Student: The target is the type III secretion protein HrpV from Pseudomonas: MEKHAFYTQLLAGQAATWSIAEGVCFASCREHLEWGMALRIQRGVLTREQTRQILARRFTDAERYQNYLLSLDPRCGFAIWHALPTLSESVKSLDGIQQQQLVLAGLESLTE

The starting binder is a nanobody: EVQLVESGGGLVQAGGSLRLSCVASGITISDLLMAWYRQPPGNERDWVATILDEYTIYADSVKGRFTVSRDNAKNTLYLQMNSLEPEDTATYYCWDYYNNIWGQGTLVTVSS

This is the structural model for those sequences.
Amino acid sequence: MEKHAFYTQLLAGQAATWSIAEGVCFASCREHLEWGMALRIQRGVLTREQTRQILARRFTDAERYQNYLLSLDPRCGFAIWHALPTLSESVKSLDGIQQQQLVLAGLESLTE
Amino acid sequence: EVQLVESGGGLVQAGGSLRLSCVASGITISDLLMAWYRQPPGNERDWVATILDEYTIYADSVKGRFTVSRDNAKNTLYLQMNSLEPEDTATYYCWDYYNNIWGQGTLVTVSS
């Protein structure tokens, strides 16, 4: 699935997954009754130190990441979720959320 | 053989407190990413809390009420649960992220 196809399904409230690297994908999902986008990183993809740095960044810069929800799923490892913006959204708003998810994960080299 | 054994579950009234223990054998947990999950009756396992080094993260539903900690000398993970609600009723599991090893679970029942 391509980026634009993923964004189309995401904005339509449909389940979608966009793999950007081995064991790393974006997925549409709901948290706390809100629809949004998660960056998912499968178990085994990150080293212990990379994982520690995610937690350290989230802890140290809590204000920047206050709307980014970290969770741990046995199947998909770490998830970094953010709700869709509440107003009519351009691709640029979704790109911004995606970029912040990648920066928090330390995976910004995977950007397009 | 690597084992995780949970204990400390039981029946408690709403508003009460309970401390769960997870004793590890066959591995040393001090450097591991460890997590607590819970499975409410008739539902899927939900993530509760994660600890790596000095960093802890919590599901929003338990934040401020639950505290994960560990005692490396005893090779034991703890979950302190305060201000318990009936919705906290579940079987609680500890999980070793890196080795994908689960404990057998301990049942917590919160009565109103």
């Amino acid at each position: 699935m391509e980026k634009h196809a993923f964004y189309t399904q995401l904005l339509a409230g449909q389940a979608a997954t966009w793999s950007i690297a081995e064991g790393v994908c974006f997925a549409s999902c709901r948290e706390h009754l809100e629809w949004g986008m998660a960056l998912r990183i499968q178990r085994g993809v990150l080293t212990r130190e990379q994982t520690r740095q995610i937690l350290a960044r989230r802890f140290t810069d809590a204000e920047r990441y206050q709307n980014y929800l970290l969770s741990l799923d046995p199947r998909c490892g770490f998830a970094i979720w953010h709700a869709l913006p509440t107003l009519s959204e351009s691709v640029k708003s979704l790109d911004g959320i995606q970029q912040q998810q990648l920066v928090l994960a330390g995976l910004e080299s995977l950007t397009e | 053989e690597v084992q995780l054994v949970e204990s400390g579950g039981g029946l408690v009234q709403a508003g009460g407190s309970l401390r769960l223990s997870c004793v590890a054998s066959g591995i040393t947990i001090s450097d591991l990413l460890m997590a607590w999950y819970r499975q409410p009756p008739g539902n899927e396992r939900d993530w509760v809390a994660t600890i790596l080094d000095e960093y802890t993260i919590y599901a929003d539903s338990v934040k401020g009420r639950f505290t994960v900690s560990r005692d490396n000398a005893k090779n034991t993970l703890y979950l302190q649960m305060n201000s318990l609600e009936p919705e906290d009723t579940a079987t609680y599991y500890c999980w070793d992220y890196y080795n994908n090893i689960w404990g057998q679970g301990t049942l917590v029942t919160v009565s109103s």

How does it sit?

Tutor: All structures and binding outcomes here are computed, not measured. Numbering is sequential along each chain, with no antibody scheme. The binder's CDR2 lies against a target helix carrying Arg48, Thr51, Arg52, Leu55, Ala56 and Phe59. Framework Trp47 covers the target strand at Leu70 to Leu72, while Tyr37 and Trp102 meet target Pro74. CDR3 reaches target Arg43, Arg48, Leu72 and Pro74, and CDR1 hydrogen-bonds to Arg48. This design is our first reference, the one each variant is compared with until another outranks it.

Student: What does L33P+I57L+Y97H do? Binder Leu33 grazes target Thr51 and Leu72, Ile57 rests on target Leu55, and Tyr97 on target Arg43 and Leu72.

Tutor: It ranks far lower, with no reliable pose. Proline could distort CDR1 and histidine offers less nonpolar surface, but the replacements cannot be judged separately.

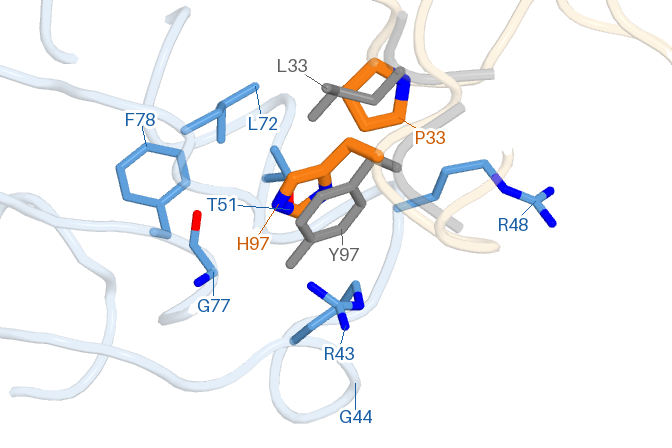
Y97H and L33P near target Arg43, Thr51 and Leu72, with old side chains gray, new ones orange and target residues blue. Here and below, any dashes link polar atoms that lie close in one sampled model; a bond that most other predictions lack is treated as absent in the text.

Student: And I57F+Y98W+N100E? Besides Ile57 on target Leu55, this involves CDR3 Tyr98 against target Arg48 and Asn100 against target Arg43.

Tutor: Predicted binding is improved, making this the reference. Phe57 reaches target Leu55, Phe59 and Leu70, Trp98 adds target Thr51, and Glu100 forms a salt bridge with target Arg43. Binder Asp31 and Asp53 lose their bonds to Arg48. Broader packing and the new charge pair may both help.

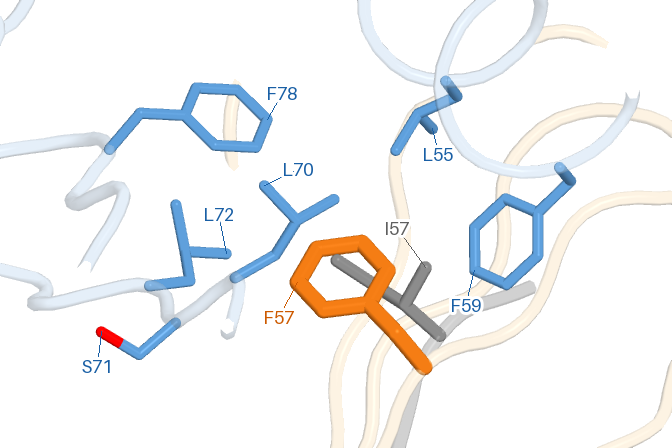
I57F beside target Leu55, Phe59 and Leu70.

Student: Binder Trp98 now lies against target Arg48 and Thr51. How does W98N fare?

Tutor: It ranks lower. Asn98 has no lasting target contact, and although binder Asp31 and Asp53 regain their bonds to Arg48, that apparently does not compensate for the ring.

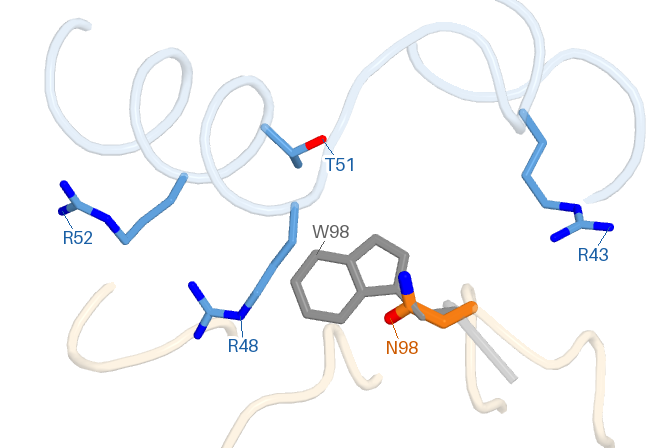
W98N near target Arg48 and Thr51.

Student: What about L33V+L52E+D53Q? Binder Leu33 is only lightly in contact, Leu52 leans on target Arg52 and Leu55, and Asp53 pairs with that arginine.

Tutor: Predicted binding is sharply reduced, and no dependable pose emerges. Putting charge at a nonpolar contact while removing a salt bridge may be costly, though no replacement is isolated.

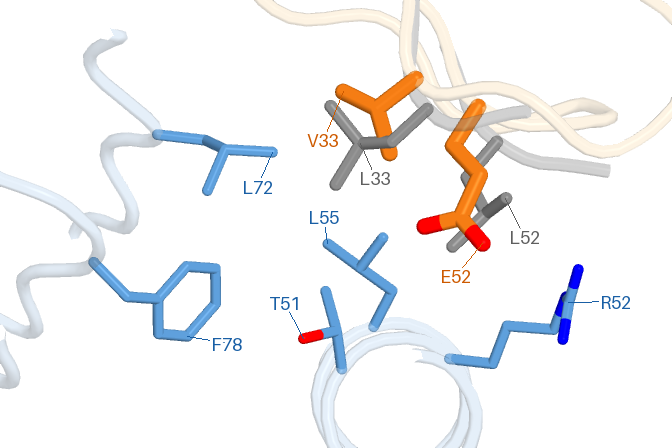
L52E and L33V around target Thr51, Arg52 and Leu55.

Student: CDR2 Tyr55 covers target Leu55, Ala56 and Phe59. What happens with Y55K?

Tutor: The variant ranks far lower and cannot be placed with confidence. A flexible, charged lysine is probably a poor substitute for a ring on this nonpolar helix face.

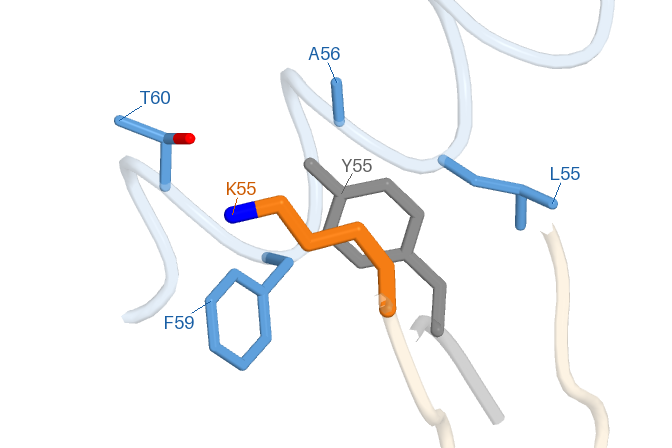
Y55K by target Leu55, Ala56 and Phe59.

Student: And the opposite charge on that same patch, Y55D?

Tutor: Again predicted binding is greatly reduced, without a trustworthy pose. Since both charges fail, the patch likely needs nonpolar cover.

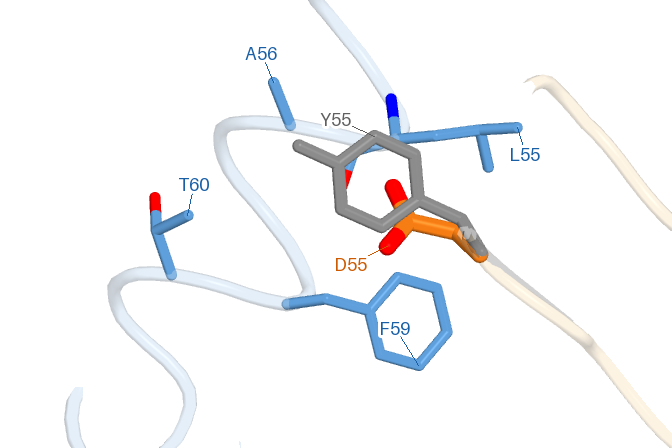
Y55D by target Leu55, Ala56 and Phe59, with the variant laid onto the reference pose.

Student: What if W98Y restores tyrosine where the binder meets target Arg48 and Thr51?

Tutor: Predicted binding is essentially unchanged, so Trp98 stays. Tyr98 keeps Arg48 but not Thr51. Binder Asp53 switches its salt bridge from target Arg52 to Arg48, Asp31 regains its bond to Arg48, and Tyr97 loses a backbone bond to target Arg43. These shifts seem to cancel.

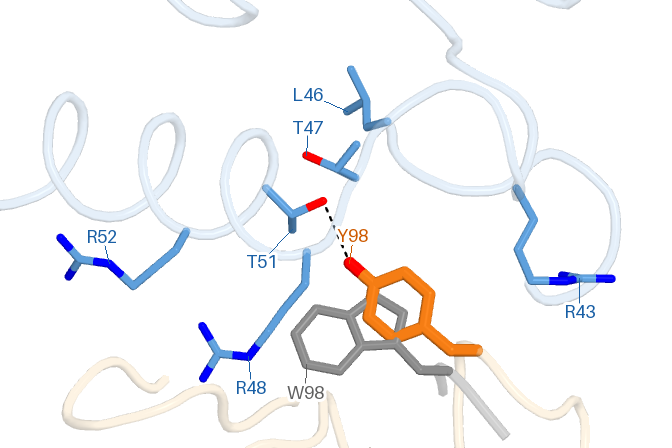
W98Y near target Arg48 and Thr51.

Student: How about L52D alone, where the binder's leucine touches target Arg52 and Leu55?

Tutor: That ranks lower. Asp52 still touches Leu55 and forms a salt bridge with Arg52, but binder Asp53 loses its own. The bridge merely changes hands, and a charge probably suits target Leu55 less well than leucine does.

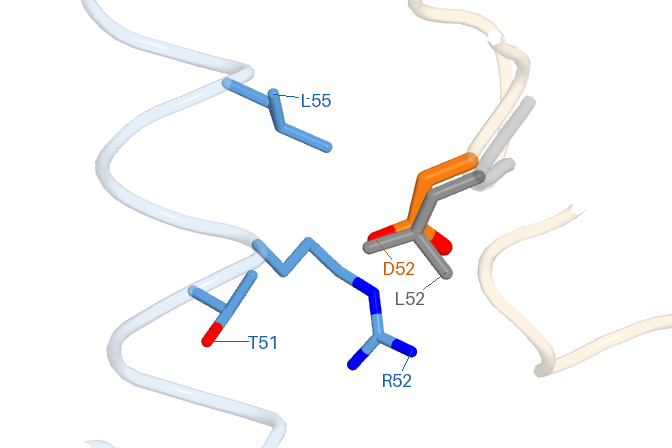
L52D next to target Arg52 and Leu55.

Student: And W98D, replacing the ring on target Arg48 and Thr51 with an acid?

Tutor: Predicted binding is heavily reduced, and the pose becomes uncertain. Despite the nearby arginine, this reference seems to need the ring's packing.

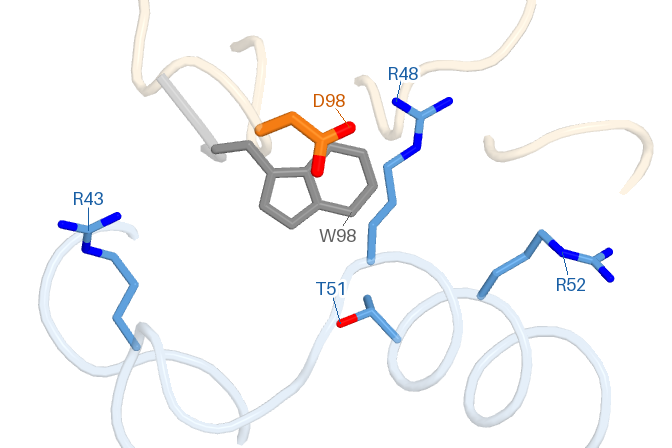
W98D near target Arg48 and Thr51.

Student: In CDR1, Asp31 currently makes a backbone hydrogen bond to target Arg52. What does D31W bring?

Tutor: It ranks higher and becomes the reference. Trp31 makes a backbone bond to target Arg48 and packs against it, plausibly because a broad ring suits arginine's long side chain. Binder Asp53 also gains a bridge to Arg48, while Trp98 leaves target Thr51.

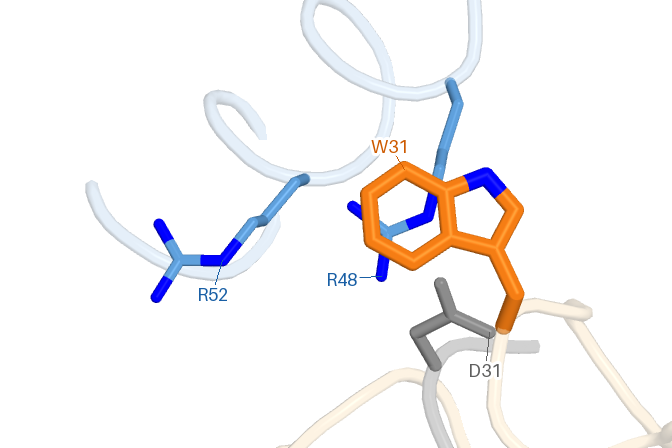
D31W alongside target Arg48 and Arg52.

Student: Binder Trp98 now touches target Arg48 and has a backbone bond to target Arg43. How does W98Y compare here?

Tutor: This time predicted binding is reduced. Tyr98 keeps the Arg48 packing but lacks the Arg43 bond, which may explain the drop, even though binder Leu52 gains contact with Arg48. A replacement's effect can depend on its neighbours.

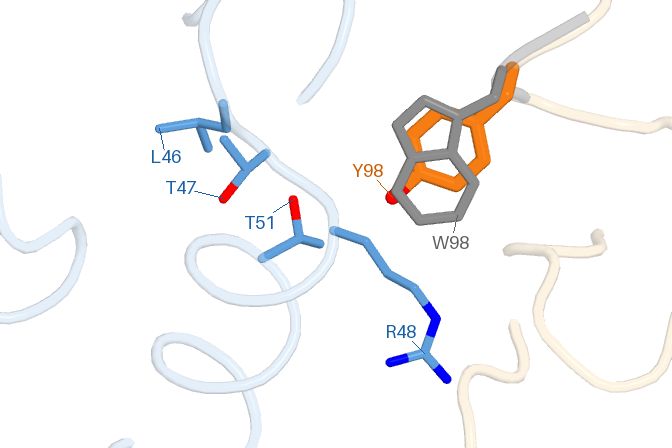
W98Y beside target Thr47, Arg48 and Thr51.

Student: What about L33M, given that binder Leu33 only brushes target Thr51 and Leu72?

Tutor: Predicted binding is improved, and Met33 joins the reference. It packs properly against both residues, so its longer, flexible side chain probably fills a gap between the target's helix and strand.

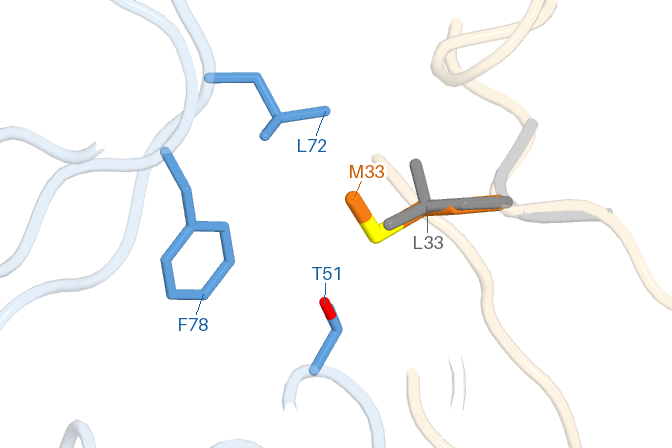
L33M by target Thr51, Leu72 and Phe78.

Student: Consider Y55M+Y97E+W98H. Binder Tyr55 covers the target helix from Arg52 to Phe59, Tyr97 meets target Arg43 and Leu72, and Trp98 meets target Arg48 and Thr51.

Tutor: It ranks far lower, with no convincing pose. Giving up these large rings together probably removes too much packing, though their shares are unknown.

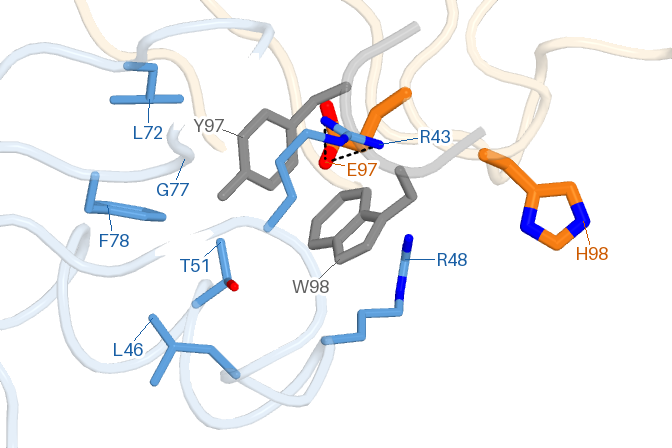
Y97E and W98H around target Arg43, Arg48 and Leu72.

Student: And T50L+T56L+W98Y? Binder Thr50 sits on target Leu72, Thr56 skims target Phe59, and Trp98 is on target Arg48 and Thr51.

Tutor: There is a large reduction in predicted binding. Leu50 touches target Leu55 instead, Leu56 finds no steady partner, and Tyr98 holds only Arg48. Binder Phe57 loses target Ser71 and Phe78, hinting that the added bulk disturbs CDR2, but the cause is not isolated.

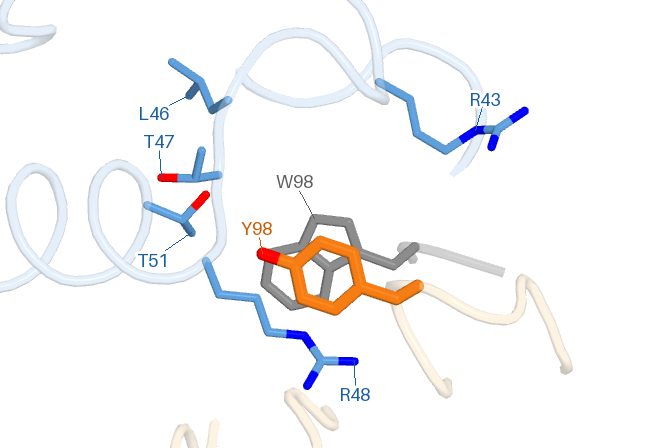
W98Y close to target Arg43, Arg48 and Thr51.

Student: What of W31G+L52Y+W98E? Both binder tryptophans contact target Arg48, and Leu52 contacts target Thr51, Arg52 and Leu55.

Tutor: The variant ranks much lower, and its pose shifts. Glu98 forms a salt bridge with Arg48, but Gly31 only grazes Arg52 and Tyr52 misses Leu55. Binder Met33 moves from target Thr51 to Pro74, and Tyr37 loses its bond to target Leu72. The lost packing likely outweighs the bridge.

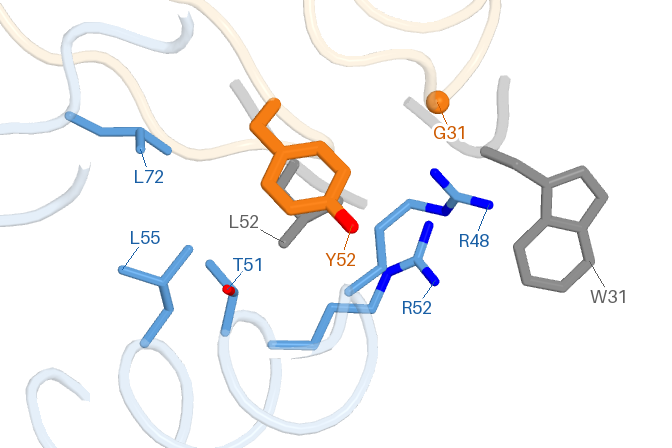
L52Y and W31G near target Arg48, Arg52 and Leu55.

Student: How does L52Y+D53Q+Y97M fare? Binder Leu52 lies on the target helix, Asp53 bridges to target Arg48 and Arg52, and Tyr97 touches target Arg43 and Leu72.

Tutor: Predicted binding is steeply reduced, and no pose is well supported. Glutamine cannot keep those salt bridges, but the other replacements may matter just as much.

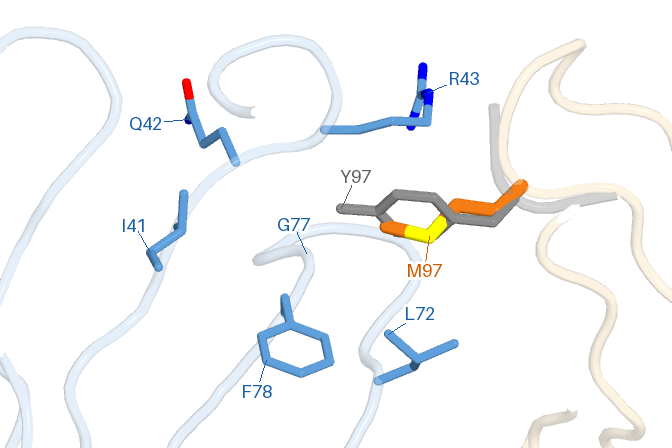
Y97M near target Arg43 and Leu72, with the variant laid onto the reference pose.

Student: And Y55F+F57V+W98D? Binder Tyr55 covers target Arg52, Leu55, Ala56 and Phe59. Phe57 spans target Leu55, Phe59, Leu70, Ser71 and Phe78, and Trp98 rests on target Arg48 and Thr51.

Tutor: It ranks higher and is the new reference. The pose shifts, with Phe55 keeping tyrosine's contacts, Val57 touching target Leu55, Arg58 and Leu70, and Asp98 forming a salt bridge with Arg48. Binder Met33 trades target Leu72 for Cys76, Tyr37 gains a bond to target Asp73's backbone, and Trp31 stops packing on Arg48. W98D alone ranked far lower in an earlier reference, so perhaps the smaller valine permits a fit that suits the acid. No single replacement can be credited.

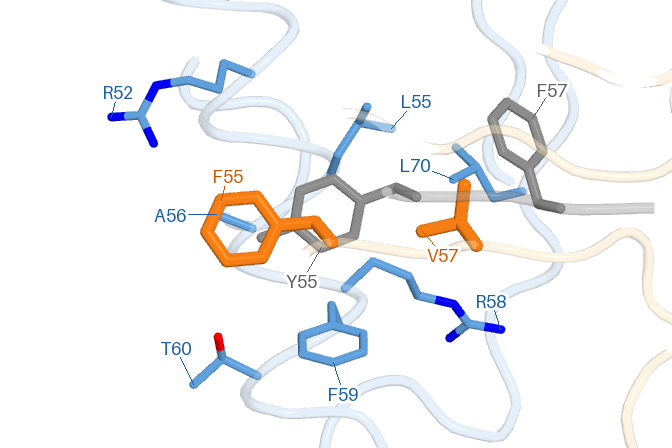
Y55F and F57V among target Leu55, Arg58, Phe59 and Leu70.

Student: Binder Leu32 in CDR1 hardly touches target Arg48. What does L32P do?

Tutor: It ranks far lower. Pro32 makes equally little contact, but the pose moves. Binder Met33 loses target Thr51 and Cys76, and Tyr37 exchanges its bond to Leu72 for others further along the target. Proline probably reshapes the loop that positions Met33.

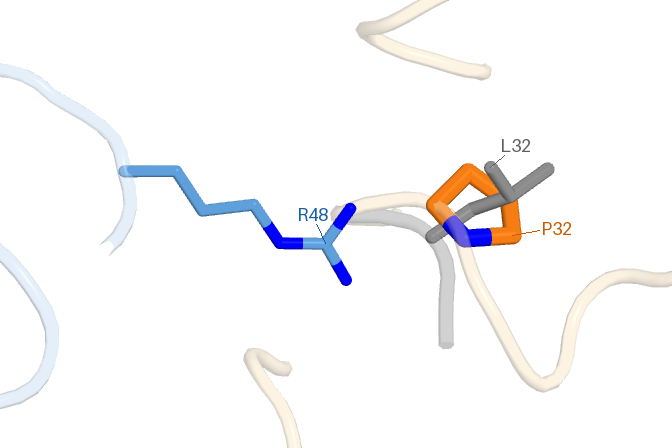
L32P near target Arg48, with the reference binder laid onto the variant's pose.

Student: Which design is best overall?

Tutor: The one carrying D31W+L33M+Y55F+I57V+Y98D+N100E. It ranks far higher than the start, and its predicted interface is confident. Its sequence is: EVQLVESGGGLVQAGGSLRLSCVASGITISWLMMAWYRQPPGNERDWVATILDEFTVYADSVKGRFTVSRDNAKNTLYLQMNSLEPEDTATYYCWDYDNEIWGQGTLVTVSS

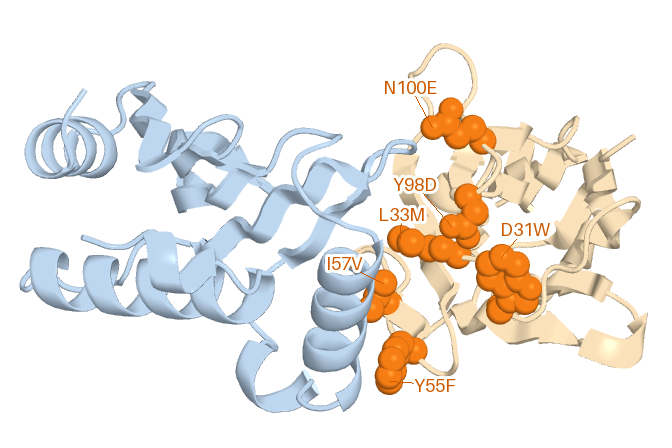
The whole final complex, with the target pale blue, the binder pale orange and side chains that differ from the start as orange spheres.

Student: So what does this target want from a binder?

Tutor: The predictions favor nonpolar cover on the target helix around Leu55, Ala56 and Phe59, from an aromatic ring at binder position 55, leucine at 52 and a nonpolar side chain at 57. They favor methionine at 33, which ends up against target Thr51, Leu55 and Cys76, and tryptophan at 31 beside target Arg48. Binder Tyr37, Trp47, Trp95, Tyr97 and Trp102 hold the target stretch from Leu70 to Cys76, although none is varied alone.

Around that core, acids pair with target arginines in the final model: Asp53 with Arg52, Asp98 with Arg48 and Glu100 with Arg75. Position 98 depends on context, favoring a large ring in the earlier pose and accepting aspartate in the final one. The predictions argue against charge at binder positions 52 and 55, proline at 32 and possibly 33, and assuming that a salt bridge will repay lost packing.